# Mutating a nanobody against a bacterial toxin

The target, a bacterial toxin: MKNFEWNEEKNKWLRERRDISFEEIAFYIENGGLLDTYKHPNQDRYHRQSIFVVRTDSYMYIVPYLEEESYYFLKTIIPHSRAKKRYSEGGK

The starting nanobody, numbered sequentially along the chain: QVQLVETGGGLVQPGGSLRLSCTASGFTFSDSTMTWYRQAPGKQRELVAVIFVTRGRTNYTDSVRGRFTISRDNTKNMVYLQMNSLKPEDTAVYYCNVYRRNSWGQGTQVTVSS

Structure prediction before any mutation:
């Protein structure tokens, strides 16, 4: 797994507005929480972006990223409504 | 410059307890996710525990879950690892760190043996 990088101002915004951070996402990716990856379906708008699908203890997230030579650059963290429902039914 | 000083290691019998401390400086501690890692002889350094900034959430590697507890004191710039029910497999040098940084202290030796 390549290292993770991100914009720290965005990370602060995510902590304040979405109760999640890139550190937490990176931790779960490295520790069994990475469920899927795929190319962003709109490559014309989101050139070179791909998606991590990440499960934490609390939620499931969509995490757009750019893959660079030696690292993944994480763009943002988007809560996924299906993960919230699955969590209330006893999912991991 | 980031400095990390681990203390509290020692020799302990199986089933015993130790409390490790980490004093941190050179960064904004209260905004930092803190970790404990360990490295046994001949093995790679492995994550043991993490304490996040957001709501103080914690997580652990499976081999220590339920036995080890990470905590922090932002007023003293300290992070702790309470280790209970120690096993010989826990023998290692223990390191604290800031998540995403590759700047390590000297660590503290924990040896669990009869």
């Amino acid at each position: 797994m390549k290292n993770f990088e991100w914009n720290e101002e965005k990370n602060k915004w995510l902590r304040e507005r979405r109760d999640i951070s890139f550190e937490e996402i990176a931790f779960y990716i490295e520790n069994g929480g990475l469920l899927d990856t795929y190319k962003h379906p709109n490559q014309d708008r989101y050139h070179r972006q791909s998606i991590f699908v990440v499960r934490t203890d609390s939620y499931m997230y969509i995490v757009p990223y750019l893959e660079e030579e030696s690292y993944y650059f994480l763009k943002t963290i988007i809560p996924h409504s299906r993960a919230k429902k699955r969590y209330s039914e006893g999912g991991k | 410059q980031v400095q990390l000083v681990e203390t509290g290691g020692g020799l302990v019998q199986p089933g015993g307890s130790l409390r490790l401390s980490c004093t941190a400086s050179g960064f904004t501690f209260s905004d930092s996710t803190m970790t404990w890692y360990r490295q046994a002889p001949g093995k790679q350094r492995e994550l043991v525990a993490v304490i996040f900034v957001t709501r103080g959430r914690t997580n652990y590697t499976d081999s220590v879950r339920g036995r080890f507890t990470i905590s922090r004191d932002n007023t003293k710039n300290m992070v702790y690892l309470q280790m209970n029910s120690l096993k010989p497999e826990d023998t290692a040098v223990y390191y604290c760190n800031v998540y995403r940084r590759n700047s390590w202290g000297q660590g503290t030796q924990v040896t669990v043996s009869s």

Every structure and outcome here comes from computation, and none has been measured.

## Round 1: F52M

For the F52M variant, we'd expect much weaker binding than for the starting design, which remains the baseline. The binder's Phe52, in CDR2, lies against Glu24 and Phe27 on a target helix. With methionine, no reliable complex emerges. A flexible chain may be a poor substitute for a broad, rigid ring.

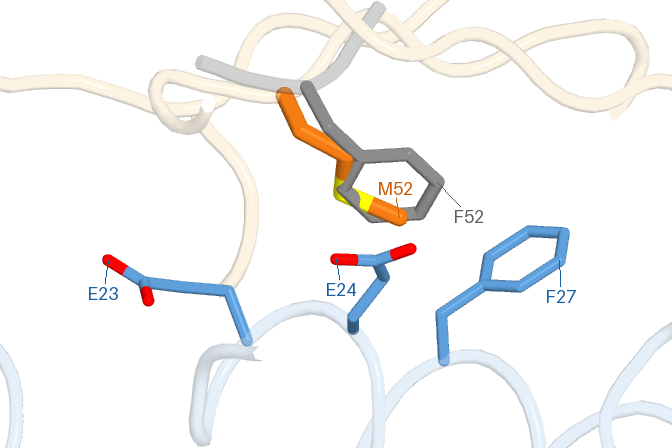
F52M with target Glu23, Glu24 and Phe27, showing the old side chain in gray, the new in orange and target residues in blue. Dashes in these pictures mark polar contacts in a single prediction; the text goes by what most predictions agree on, which may be fewer bonds.

## Round 2: F52V, N59D, R100K

All told, the F52V, N59D, R100K variant is predicted to bind far more weakly. Besides replacing Phe52, it alters the binder's Asn59, which touches target Phe27 and hydrogen-bonds to Tyr28, and Arg100 in CDR3, which grazes target Phe4. The binder's placement becomes uncertain, and we cannot separate the three effects.

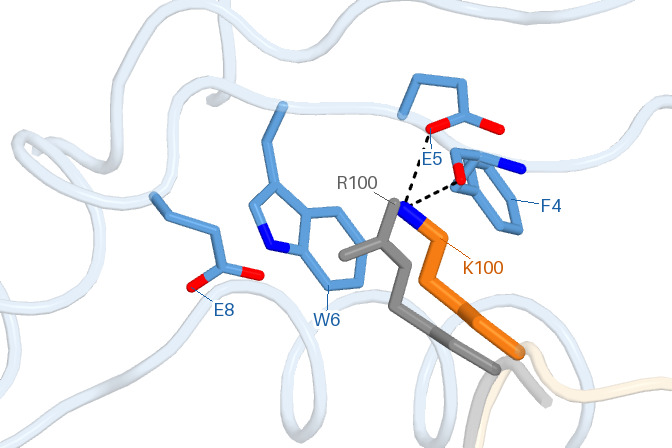
R100K with target Phe4, Glu5, Trp6 and Glu8.

## Round 3: V53P

Bottom line on V53P: poorer predicted binding. The binder's Val53 only brushes target Arg15, and proline makes no consistent contact. Its neighbor Thr54 also stops packing against target Asp19, suggesting that proline's constrained backbone disturbs CDR2.

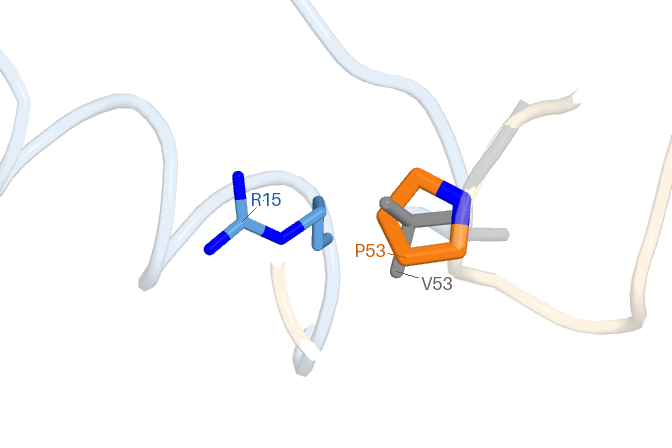
V53P with target Arg15.

## Round 4: T54V, N59K, Y99F

Together, T54V, N59K and Y99F are expected to raise affinity, and this variant becomes the baseline.

The binder's Thr54 touches target Asp19 and hydrogen-bonds to Glu24. Valine gives up that bond but nestles against Arg15, Asp19 and Ile20, whose carbon atoms can suit a nonpolar partner. Binder Lys59 trades asparagine's hydrogen bond to target Tyr28 for packing on Phe27, Tyr28 and Asp57, plus a salt bridge to Asp57. In CDR3, Phe99 lacks tyrosine's hydrogen bonds to target Glu30 and the Phe27 backbone, but rests on Glu23, Ala26 and Phe27.

Elsewhere, binder Asp31 forms a salt bridge with target Arg15, and binder Arg100 hydrogen-bonds to the target's Phe4 backbone. No single mutation can take the credit.

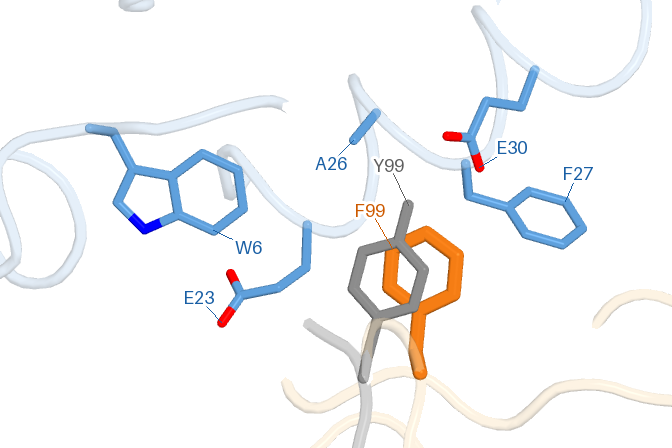
Y99F with target Trp6, Glu23, Ala26, Phe27 and Glu30.

## Round 5: R100Y

With R100Y, predicted affinity worsens. The binder's Arg100 bonds to the backbone of target Phe4 and leans on Trp6. Tyrosine keeps the hydrogen bond and packs against Asn3, Phe4 and Ala26, but leaves Trp6. The new contacts apparently do not make up for that loss.

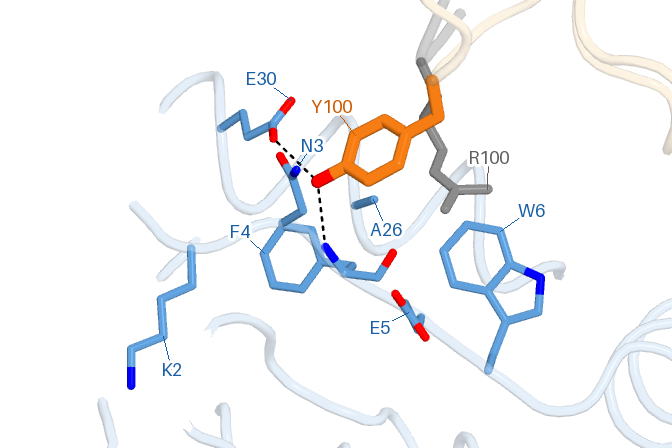
R100Y with target Asn3, Phe4, Trp6 and Ala26.

## Round 6: V54E

The computed verdict on V54E is a large loss. Glutamate forms a salt bridge with target Arg15 but gives up valine's packing on Asp19 and Ile20. It also brings negative charge close to target Glu24, while binder Asp31 loses its own bridge to Arg15. Repulsion and lost packing probably outweigh the new ion pair.

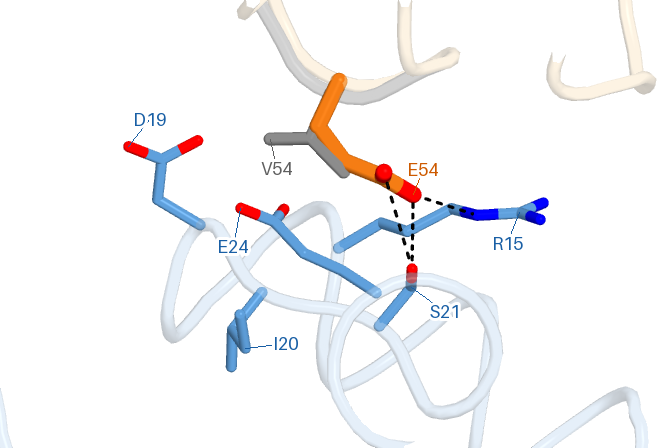
V54E with target Arg15, Asp19, Ile20 and Glu24.

## Round 7: R100I

For the R100I variant, we'd expect weaker binding than the baseline's. Isoleucine keeps target Trp6 and reaches Glu23, but loses the hydrogen bond to Phe4. Binder Phe52 gains target Tyr28, while binder Lys59 and Phe99 let go of target Phe27 and Glu23, respectively. Taken with R100Y, this suggests that arginine is useful because it spans both Phe4 and Trp6.

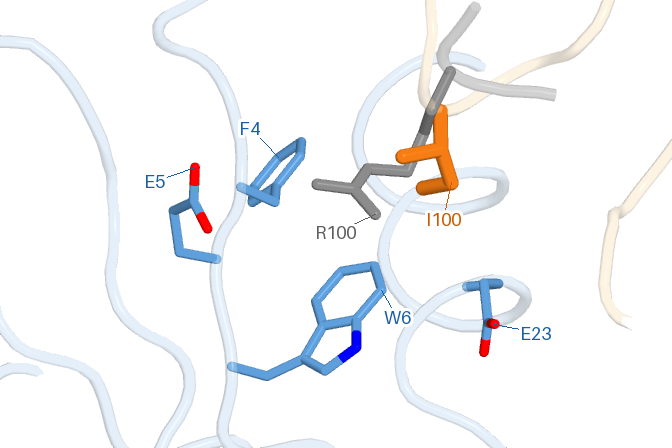
R100I with target Phe4, Glu5, Trp6 and Glu23.

## Round 8: T58A

Overall, the T58A variant is modelled as binding more strongly, and it becomes the baseline. Neither threonine nor alanine at this CDR2 position holds a lasting contact with the target, so the contacts do not explain the gain.

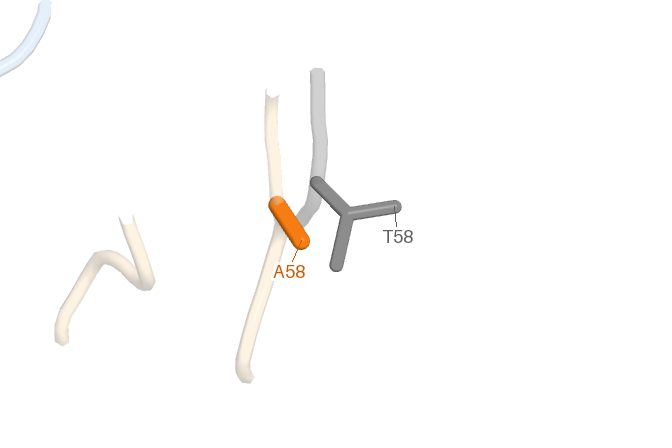
T58A, with no target residue near enough to draw.

## Round 9: F52N

The upshot of F52N is much poorer predicted binding. The binder's Phe52 now covers target Glu23, Glu24 and Phe27, and with asparagine no dependable binding arrangement is found. Both nonpolar methionine and polar asparagine fall short here, which points to the ring's size and shape.

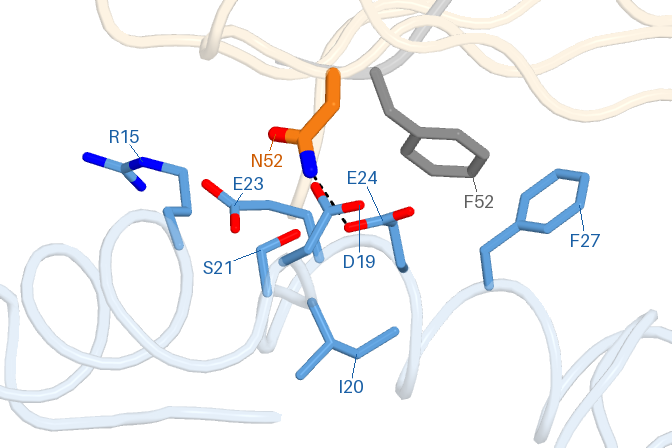
F52N with target Glu23, Glu24 and Phe27.

## Round 10: F52Y, K59L, F99Y

F52Y, K59L and F99Y together are expected to lower affinity sharply. Two binder rings that contact target Glu23 and Phe27 each gain a hydroxyl, and leucine removes the charge that pairs with target Asp57. No trustworthy complex results, so we cannot tell which change is responsible.

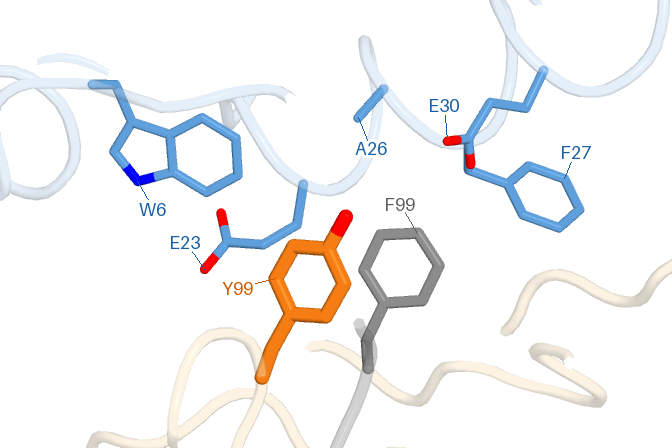
F99Y with target Trp6, Glu23, Ala26, Phe27 and Glu30.

## Round 11: R55M, R57Y, K59V

With R55M, R57Y and K59V, computed affinity falls steeply. In the baseline, binder Arg55 forms a salt bridge with target Asp19. Binder Arg57 bridges to Asp19 and Glu24 and hydrogen-bonds to the Asp19 backbone, while binder Lys59 pairs with target Asp57. The variant cannot be placed with confidence, plausibly because it removes three positive charges facing an acidic surface.

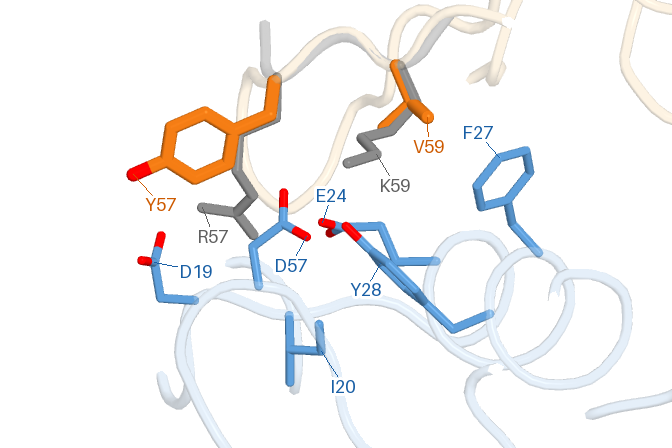
R57Y and K59V, with the variant laid onto the earlier design's pose, beside target Asp19, Glu24, Phe27, Tyr28 and Asp57.

## Round 12: G56N

The predicted verdict on G56N is a gain, and the mutation joins the baseline. Neither glycine nor asparagine at this CDR2 position touches the target consistently. An effect on loop shape is possible, but the contacts offer no explanation.

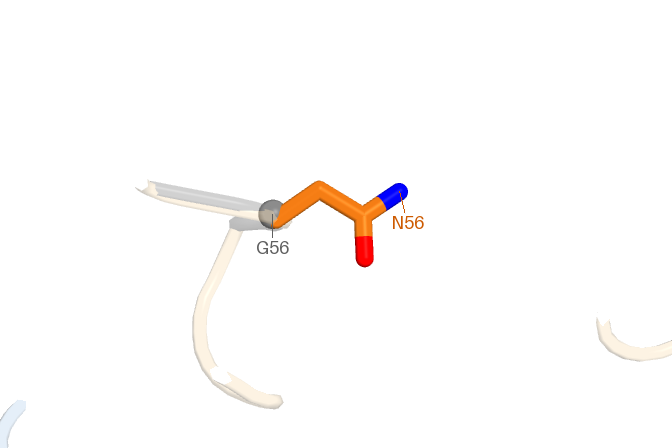
G56N, with no target residue near enough to draw.

## Round 13: V54F, K59N

For the V54F, K59N variant, we'd expect stronger binding than the baseline's, and both mutations carry forward. Binder Phe54 meets the same target residues as valine (Arg15, Asp19 and Ile20) with a larger nonpolar surface. Returning to Asn59 gives up lysine's salt bridge and its packing on target Phe27 and Tyr28, but restores the Tyr28 hydrogen bond and touches Asp57.

The binder's framework Arg65 now supplies the salt bridge to target Asp57. Binder Thr35 and Phe52 gain target Phe27 and Tyr28, respectively. Meanwhile, binder Thr33 and Phe99 leave target Glu23, and binder Val53 leaves target Arg15. Either mutation, or both, could drive the improvement.

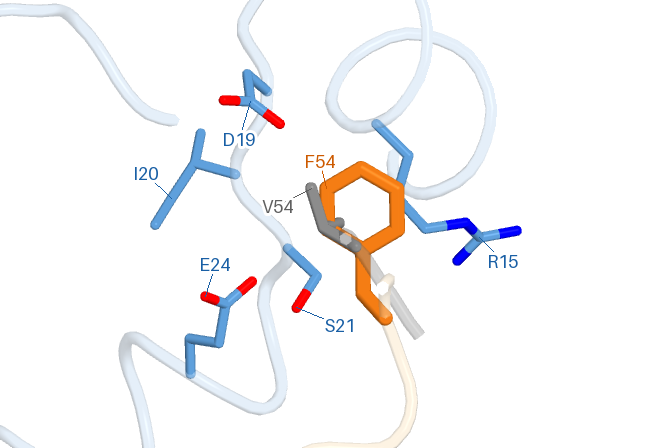
V54F with target Arg15, Asp19, Ile20 and Glu24.

## Round 14: R55Y, F99Y, R100Q

On balance, the R55Y, F99Y, R100Q variant is predicted to bind far more weakly. It removes the binder charge at position 55 that pairs with target Asp19, adds a hydroxyl to the ring resting on target Ala26, Phe27 and Glu30, and shortens the side chain spanning target Phe4 and Trp6. No convincing complex forms, leaving the individual effects unresolved.

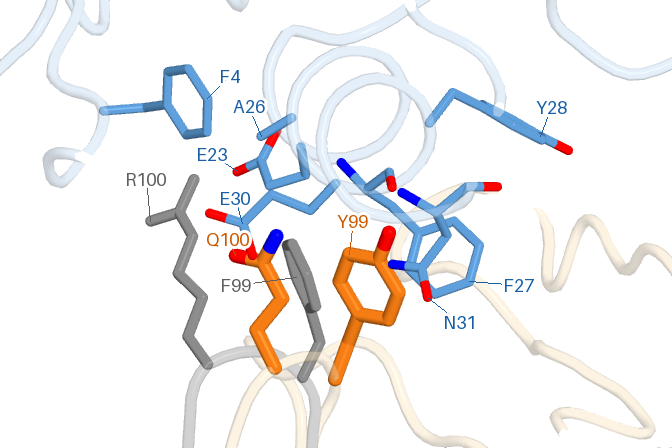
F99Y and R100Q, with the variant laid onto the earlier design's pose, beside target Phe4, Ala26, Phe27 and Glu30.

## Round 15: F54S, F99Y, R100S

The net result of F54S, F99Y and R100S is much poorer predicted binding. Binder Ser54 replaces the ring's packing with a hydrogen bond to target Asp19, and binder Ser100 has no stable contact. Binder Tyr99 packs on target Glu23, Ala26 and Phe27 and hydrogen-bonds to Glu30 and the Phe27 backbone.

Binder Asn59 switches from packing on target Asp57 to hydrogen-bonding with it. Binder Arg65 loses its bridge to that aspartate, and binder Thr35 leaves target Phe27. The added hydrogen bonds seem unable to offset these losses, though no mutation is isolated.

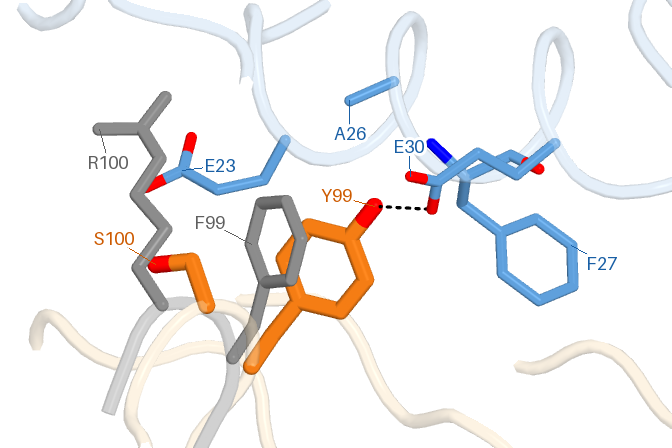
F99Y and R100S, with the old binder laid onto the new pose, beside target Glu23, Ala26, Phe27 and Glu30.

## Round 16: F54D

F54D in the binder is expected to lower affinity greatly. Like glutamate before it, aspartate pairs with target Arg15 but abandons Asp19 and Ile20 and sits near the negative Glu24. The repeated pattern suggests that this site favors nonpolar coverage over an acidic partner for Arg15.

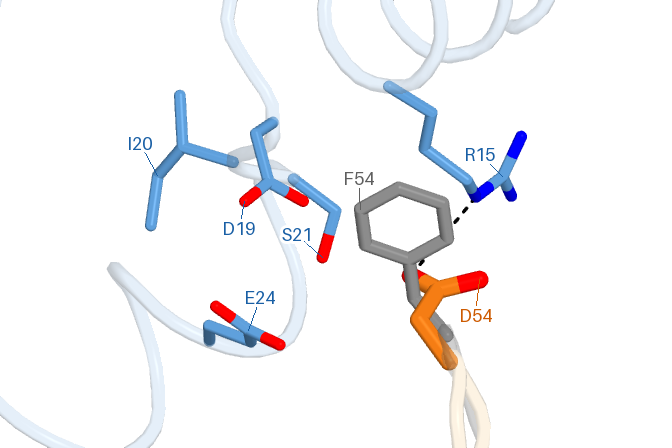
F54D with target Arg15, Asp19, Ile20 and Glu24.

## The final design

The best design comes from round 13 and is predicted to bind far more strongly than the start. It carries T54F, G56N, T58A and Y99F, with position 59 back at asparagine.

Final sequence: QVQLVETGGGLVQPGGSLRLSCTASGFTFSDSTMTWYRQAPGKQRELVAVIFVFRNRANYTDSVRGRFTISRDNTKNMVYLQMNSLKPEDTAVYYCNVFRRNSWGQGTQVTVSS

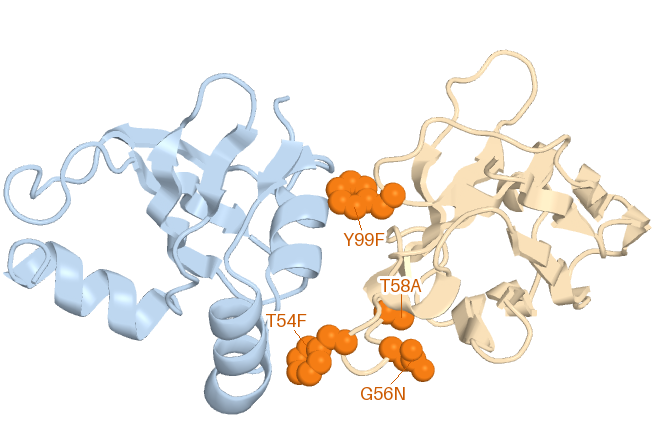
The final complex, with the target in pale blue, the binder in pale orange and side chains that differ from the start as orange spheres.

## What this target wants from a binder

The predictions favor nonpolar packing around target Phe27, supplied by binder Thr35, Leu47, Val50, Phe52 and Phe99. Phenylalanine at 52 looks especially important, since every variant replacing it loses a reliable pose. The preference for phenylalanine over tyrosine at 99 is less certain, because that swap never occurs alone.

At binder position 54, they favor a hydrophobic side chain, valine or phenylalanine, against target Arg15, Asp19 and Ile20. At 100, they favor arginine, which reaches both target Phe4 and Trp6.

Positive charge appears to suit the target's acidic residues: binder Arg55 and Arg57 serve target Asp19 and Glu24, and binder Arg65 serves target Asp57, with binder Asn59 bonding to target Tyr28. Binder Asn56 and Ala58 are also favored, despite having no steady target contact.

The predictions argue against acidic side chains at binder position 54, proline at 53, tyrosine or isoleucine at 100, and stripping several positive charges from CDR2 at once.